Designing a minibinder against RNA polymerase sigma-70

The starting design was a 63-residue minibinder, two helices joined by a loop, lying across helices of RNA polymerase subunit sigma-70 from Bacillaceae.

Target sequence: MFTERDVKKAIKGNKKAFAMIMEAEKAKIYRLAYLYVKNENDAVEIVQETVYKAFVSIHTLKNPSYLYAWLKKIAINSALDFIARQKKVTPIHAEIIEAMEAKEVAVESRLDLFHAIDQLDEKYKTIIILKYYEDLPNRDIAEILECPEGTVKSSLHRALHVLRKILREDCVNE

Starting design: MTKEEKLEKLIDESVDRRFEFDKELFKKFPDFFKSEERLEKFIKEHEKLLRRMKRRLKKELLK

The binder's first helix ran past target Leu167, Leu113 and Phe114 to Tyr34. Its loop set aromatic rings around target Tyr30, and its second helix returned over Arg31, Tyr133 and Tyr132 to Arg164. Every structure and outcome here was predicted by computer, and none was tested experimentally. Each mutant was compared with the parent sequence, the best design up to that point. Substituted residues belong to the binder, and their contact partners to the target.

1. The first mutant combined Arg18Lys and Leu57Lys. Arg18 had hydrogen-bonded to the backbone of target Tyr34 and rested on Phe114, while Leu57 lay against Ile128 and Tyr132. Once both were made, the predicted interaction was severely undermined. No reliable pose emerged, perhaps because Lys57 brought a charge into a hydrophobic patch.

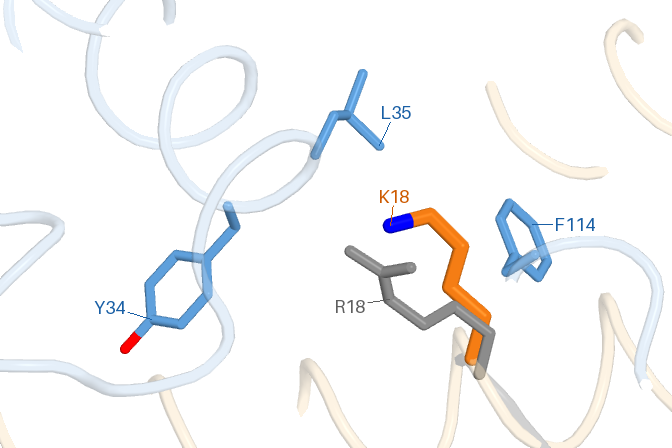
Arg18Lys, laid onto the earlier pose near target Tyr34, Leu35 and Phe114, with the old side chain gray, the new one orange and target residues blue. Here and below, any dashes link polar atoms that lie close in one sampled model; the description keeps to bonds found in a majority of the models.

2. Val15Tyr and Arg18Ile altered neighbors that both touched target Phe114. Against the parent sequence, the advantage in predicted binding went to the parent by a wide margin. The mutant could not be placed with confidence; a tyrosine ring may have been too bulky at position 15.

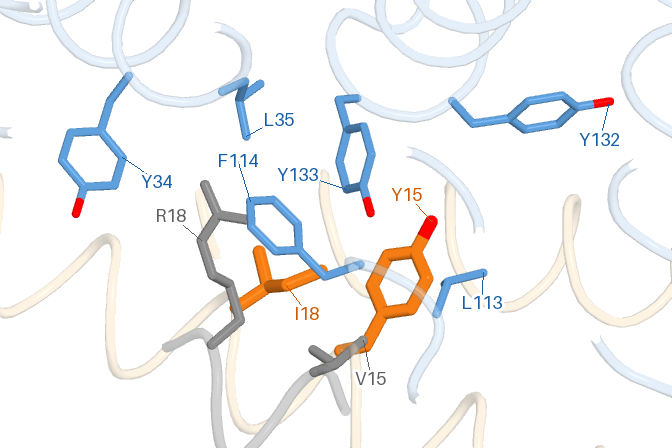
Arg18Ile and Val15Tyr near target Tyr34, Leu113, Phe114 and Tyr133.

3. Next came Leu61Ala and Lys63Arg. Leu61 had nestled against target Leu163 and Arg164, whereas Lys63 only grazed Arg164 and Arg168. With these substitutions, recognition was expected to deteriorate sharply. The pose was again uncertain, and losing leucine's hydrophobic bulk seemed likelier to matter than exchanging peripheral positive charges.

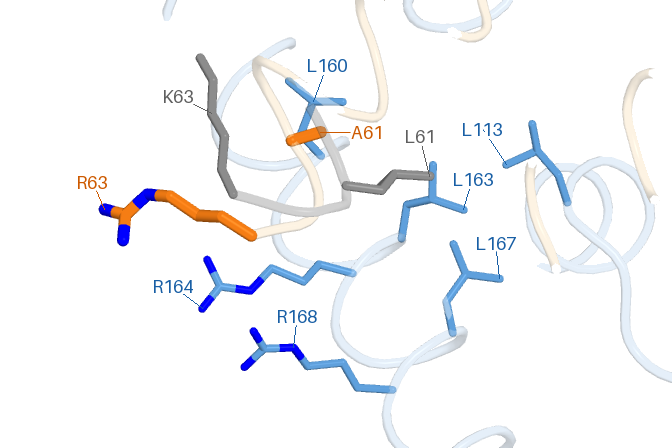
Leu61Ala and Lys63Arg near target Leu163, Arg164, Leu167 and Arg168.

4. Leu7Met and Arg52Gln replaced a leucine resting on target Leu167 and an arginine salt-bridged to Asp135. In summary, the predicted change was neutral, and the parent stayed. Met7 kept Leu167 and reached Arg168, while Gln52 gave up the salt bridge, which was apparently dispensable or compensated.

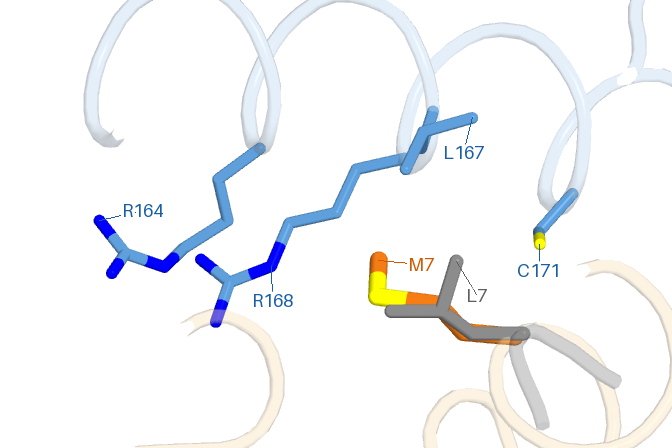
Leu7Met beside target Leu167, Arg168 and Cys171.

5. Ser14His came with Leu25Arg. Ser14 had hydrogen-bonded to the backbone of target Leu113, and Leu25 leaned on Tyr34. In silico, affinity declined relative to the parent sequence. His14 bonded to the Leu111 backbone instead, and Arg25 formed salt bridges with Glu40 and Glu104. These perhaps failed to replace the serine's close fit and the leucine's packing.

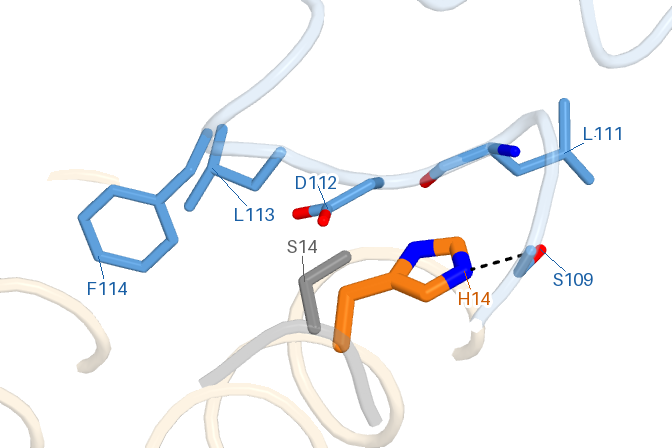
Ser14His among target Leu111, Asp112, Leu113 and Phe114.

6. Phe42Tyr and Leu62Ile changed a ring seated on target Ala27, Tyr30 and Arg31, and a leucine that brushed Arg168. Once they were made, the modelled interaction weakened. Ile62 remained peripheral. Tyr42 bonded to the Ala24 backbone but left Tyr30 and Arg31, suggesting that its hydroxyl displaced the ring.

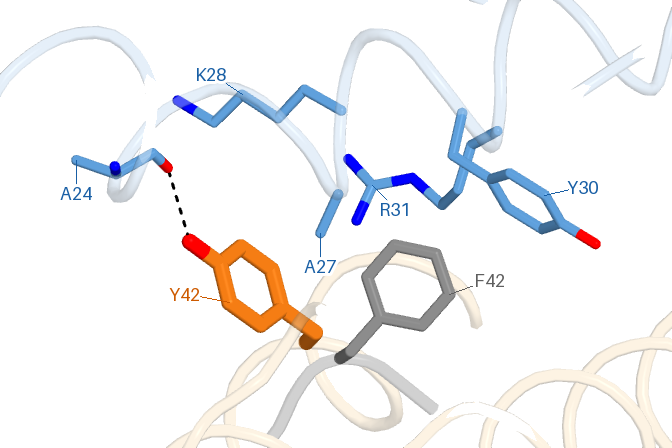
Phe42Tyr near target Ala24, Ala27, Tyr30 and Arg31.

7. Phe42Tyr was then paired with Arg52Ile, at the salt bridge to target Asp135. In predicted binding, the parent sequence had the advantage. Tyr42 now touched only Lys28, and Ile52 scarcely reached Asp135. Since mutant 4 had tolerated losing that bridge, the recurring tyrosine was the stronger suspect.

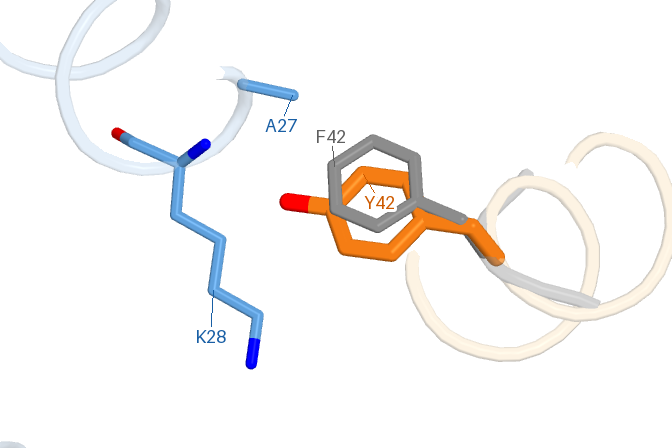
Phe42Tyr near target Ala27 and Lys28, with the old binder laid onto the new pose.

8. Arg18Lys returned, accompanied by Leu49Arg. Arg18 had contacted target Tyr34 and Phe114, and Leu49 lay on Arg31 and Tyr133. With this pair, recognition was expected to improve, and the mutant became the parent sequence. Lys18 kept only Phe114. Arg49 retained Tyr133 and gained a salt bridge with Glu134, plausibly outweighing repulsion from Arg31. The result also pointed to Leu57Lys as the main problem in mutant 1.

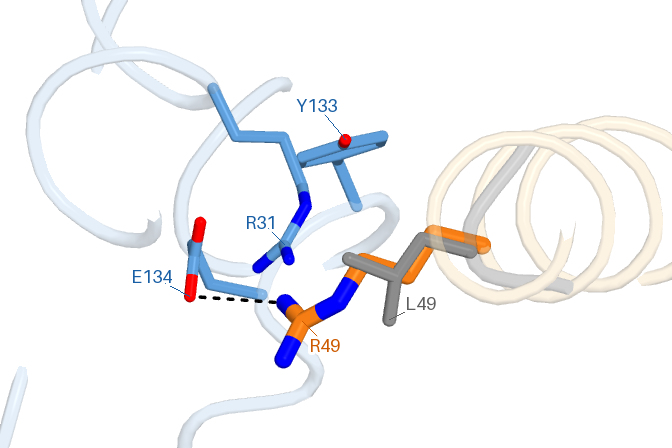
Leu49Arg beside target Arg31, Tyr133 and Glu134.

9. Leu7Ile and Lys63Asn replaced the leucine on target Leu167 and a terminal lysine whose backbone now bonded to Arg168. The predicted verdict was an improvement, and both were carried forward. Ile7 spanned Leu167, Arg168 and Cys171, Asn63 made no lasting contact, and binder Glu4 gained a salt bridge with Arg168. Broader packing may have helped, as may removing a positive charge near target arginines.

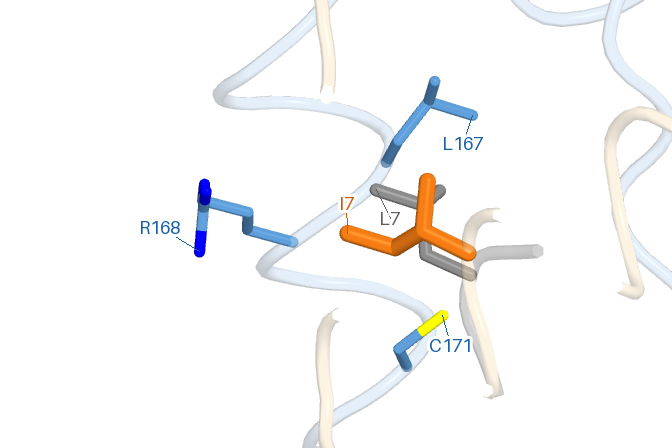
Leu7Ile against target Leu167, Arg168 and Cys171.

10. Ile7Tyr altered that newly placed isoleucine, and Phe21Leu altered a ring now resting on target Tyr34. In silico, affinity fell far below that of the parent sequence. Tyr7 kept the same partners, but Leu21 lost contact and binder Glu4 lost its salt bridge. Crowding at position 7 or lost aromatic packing could each have been responsible.

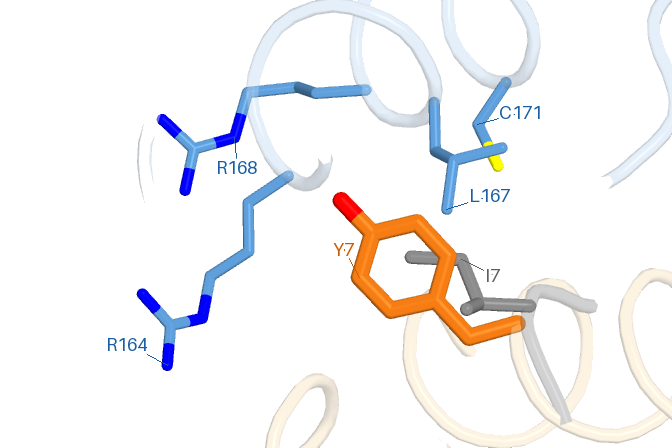
Ile7Tyr near target Leu167, Arg168 and Cys171.

11. Ile11Leu was joined by Phe32Leu. Ile11 had only skimmed target Leu113, while Phe32, in the loop, covered Lys26, Ala27 and Tyr30. Once both were made, the predicted interaction was greatly weakened. Leu11 pressed on Leu113, Leu32 shifted to Tyr30 and Glu40, and binder Ile7 left Leu167. The binder seemed to have settled differently, for unclear reasons.

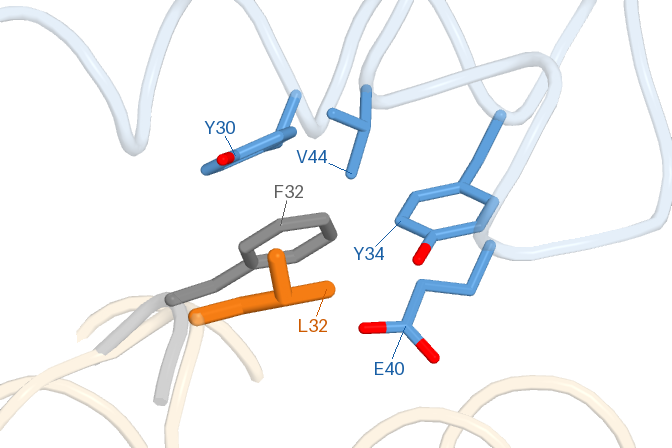
Phe32Leu near target Tyr30 and Glu40, with the old binder laid onto the new pose.

12. Val15Glu and Phe29Pro changed a valine at the edge of target Leu113 and Phe114, and a loop ring lying on Tyr30, Glu40 and Val44. Predicted binding strongly favored the parent sequence. Pro29 made no persistent contact and may have distorted the loop, while Glu15 brought a negative charge toward Asp112.

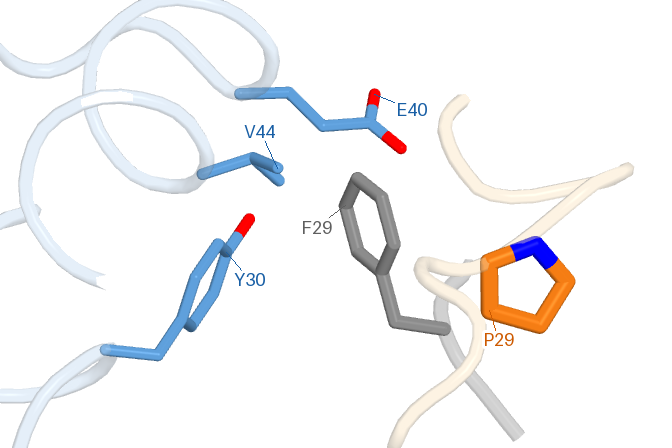
Phe29Pro near target Tyr30, Glu40 and Val44.

13. Phe29Ser replaced the same loop ring, and Arg52Glu replaced an arginine now only grazing target Asp135. With these substitutions, recognition was expected to deteriorate. Ser29 hydrogen-bonded to Tyr30 and Glu40 but left Val44, and Glu52 hardly touched Tyr132. Serine may have been too small, or glutamate unwelcome near an acidic patch.

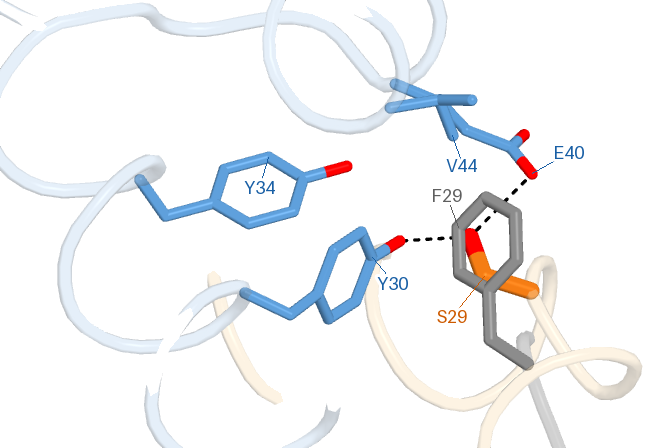
Phe29Ser near target Tyr30, Glu40 and Val44.

14. Phe42Trp was combined with Arg52Tyr. Phe42 now sat on target Ala27, Lys28 and Arg31, and Arg52 lay just off Asp135. The predicted result was a major setback. Tyr52 hydrogen-bonded to Asp135, but binder Arg56 lost its salt bridge there. Trp42 lost Arg31, as tyrosine had, suggesting little room for larger rings.

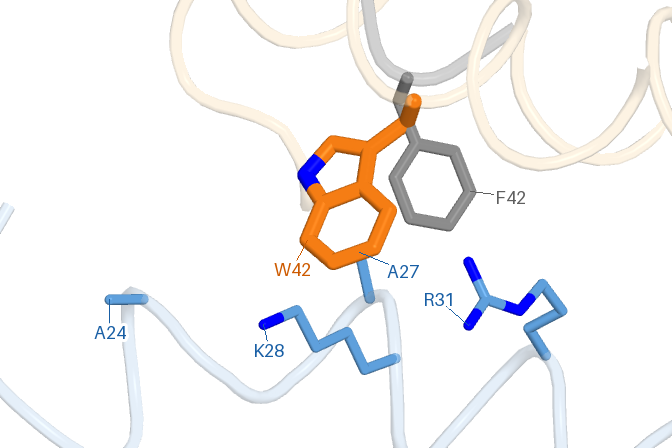
Phe42Trp near target Ala27, Lys28 and Arg31.

15. Arg49Asp and Glu60Leu replaced the arginine bridging to target Glu134 and a glutamate that hydrogen-bonded to Tyr132 and touched Leu160. In silico, affinity declined steeply relative to the parent sequence. Asp49 paired with Arg31 instead, and Leu60 kept the packing without the Tyr132 hydrogen bond. Both lost polar links may have mattered, and attracting Arg31 apparently did not compensate.

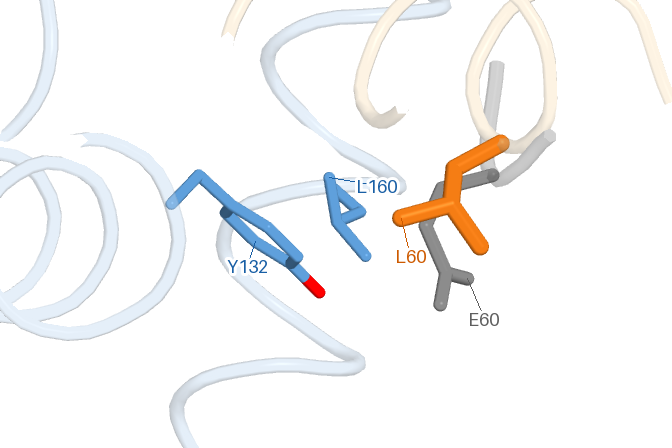
Glu60Leu beside target Tyr132 and Leu160.

16. Leu10Tyr and Ser14Val altered a leucine on target Leu111 and Leu113, and the serine bonded to the Leu113 backbone. Once they were made, the modelled interaction was badly undermined. No dependable pose remained. Valine lacks serine's hydroxyl, and both replacements added bulk where the helix probably had little room.

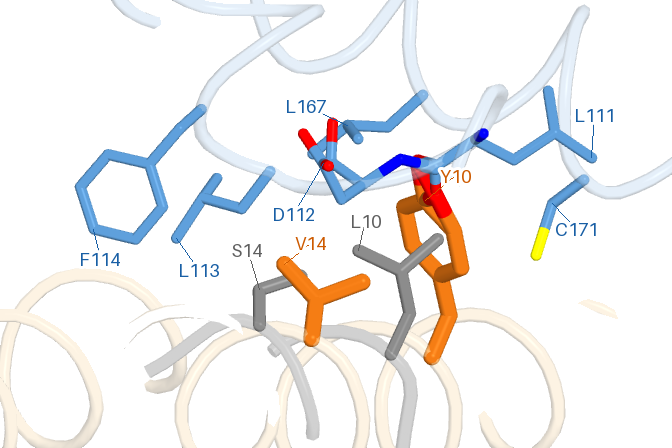
Leu10Tyr and Ser14Val near target Leu111, Asp112, Leu113 and Phe114.

17. Lys18Gln and Phe29His replaced the lysine on target Phe114 and the ring on Tyr30, Glu40 and Val44. In predicted binding, the advantage went to the mutant, which became the parent sequence. Gln18 kept Phe114, while His29 stayed on Tyr30 and hydrogen-bonded to it and to Glu40. Histidine may have succeeded by offering serine's polar bonds while remaining a ring, though Gln18 could also have contributed.

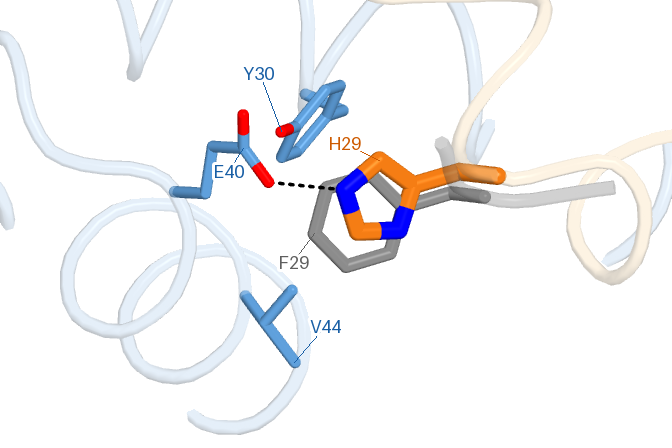
Phe29His beside target Tyr30, Glu40 and Val44.

18. Leu10Ile and Phe32Leu changed the residues covering target Leu111 and Leu113, and Lys26, Ala27 and Tyr30, respectively. With this pair, recognition was expected to continue essentially unaltered, so the parent stayed. Ile10 traded Leu113 for Asp112, and Leu32 kept the ring's partners. This cast suspicion on Ile11Leu in mutant 11, although the parents differed.

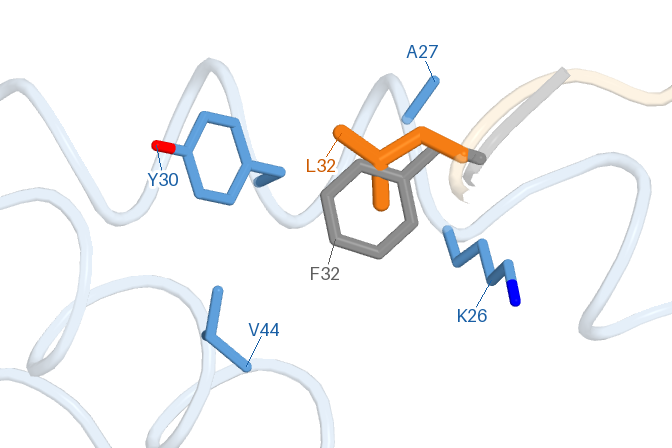
Phe32Leu against target Lys26, Ala27 and Tyr30.

The best design was mutant 17, carrying Leu7Ile, Arg18Gln, Phe29His, Leu49Arg and Lys63Asn. It had a confidently modelled interface and was predicted to bind far better than the start.

Final design: MTKEEKIEKLIDESVDRQFEFDKELFKKHPDFFKSEERLEKFIKEHEKRLRRMKRRLKKELLN

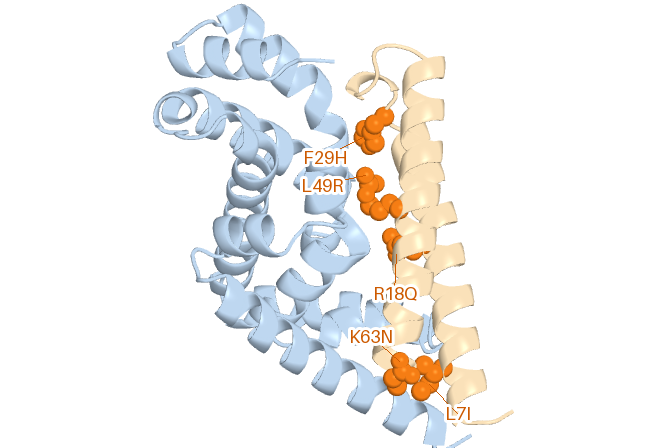
The whole final complex, with the target pale blue, the binder pale orange and side chains that differ from the start as orange spheres.

Because substitutions came in pairs, individual preferences remained inferences. Along the binder's first helix, the predictions favored aliphatic residues at positions 7 and 10, against target Leu167 and Leu111, and a small serine at 14, bonded to the Leu113 backbone. Glutamine sufficed at 18, on Phe114. Around target Tyr30, they favored a hydrogen-bonding ring at 29 that also reached Glu40, with phenylalanine or leucine at 32.

On the second helix, they favored phenylalanine at 42, on target Ala27 and Arg31, and arginine at 49, toward Tyr133 and acidic Glu134 and Asp135. They also favored keeping binder Met53, Leu57 and Leu61 against the hydrophobic surface from target Phe114 and Tyr132 to Leu163, alongside binder Arg56 and Glu60.

The predictions argued against larger rings at 42, bulky residues at 7, 10, 14 and 15, proline at 29, acids at 49 or 52, a charge at 57 and a shortened side chain at 61. New polar bonds tended to accompany predicted gains only when the surrounding packing largely survived.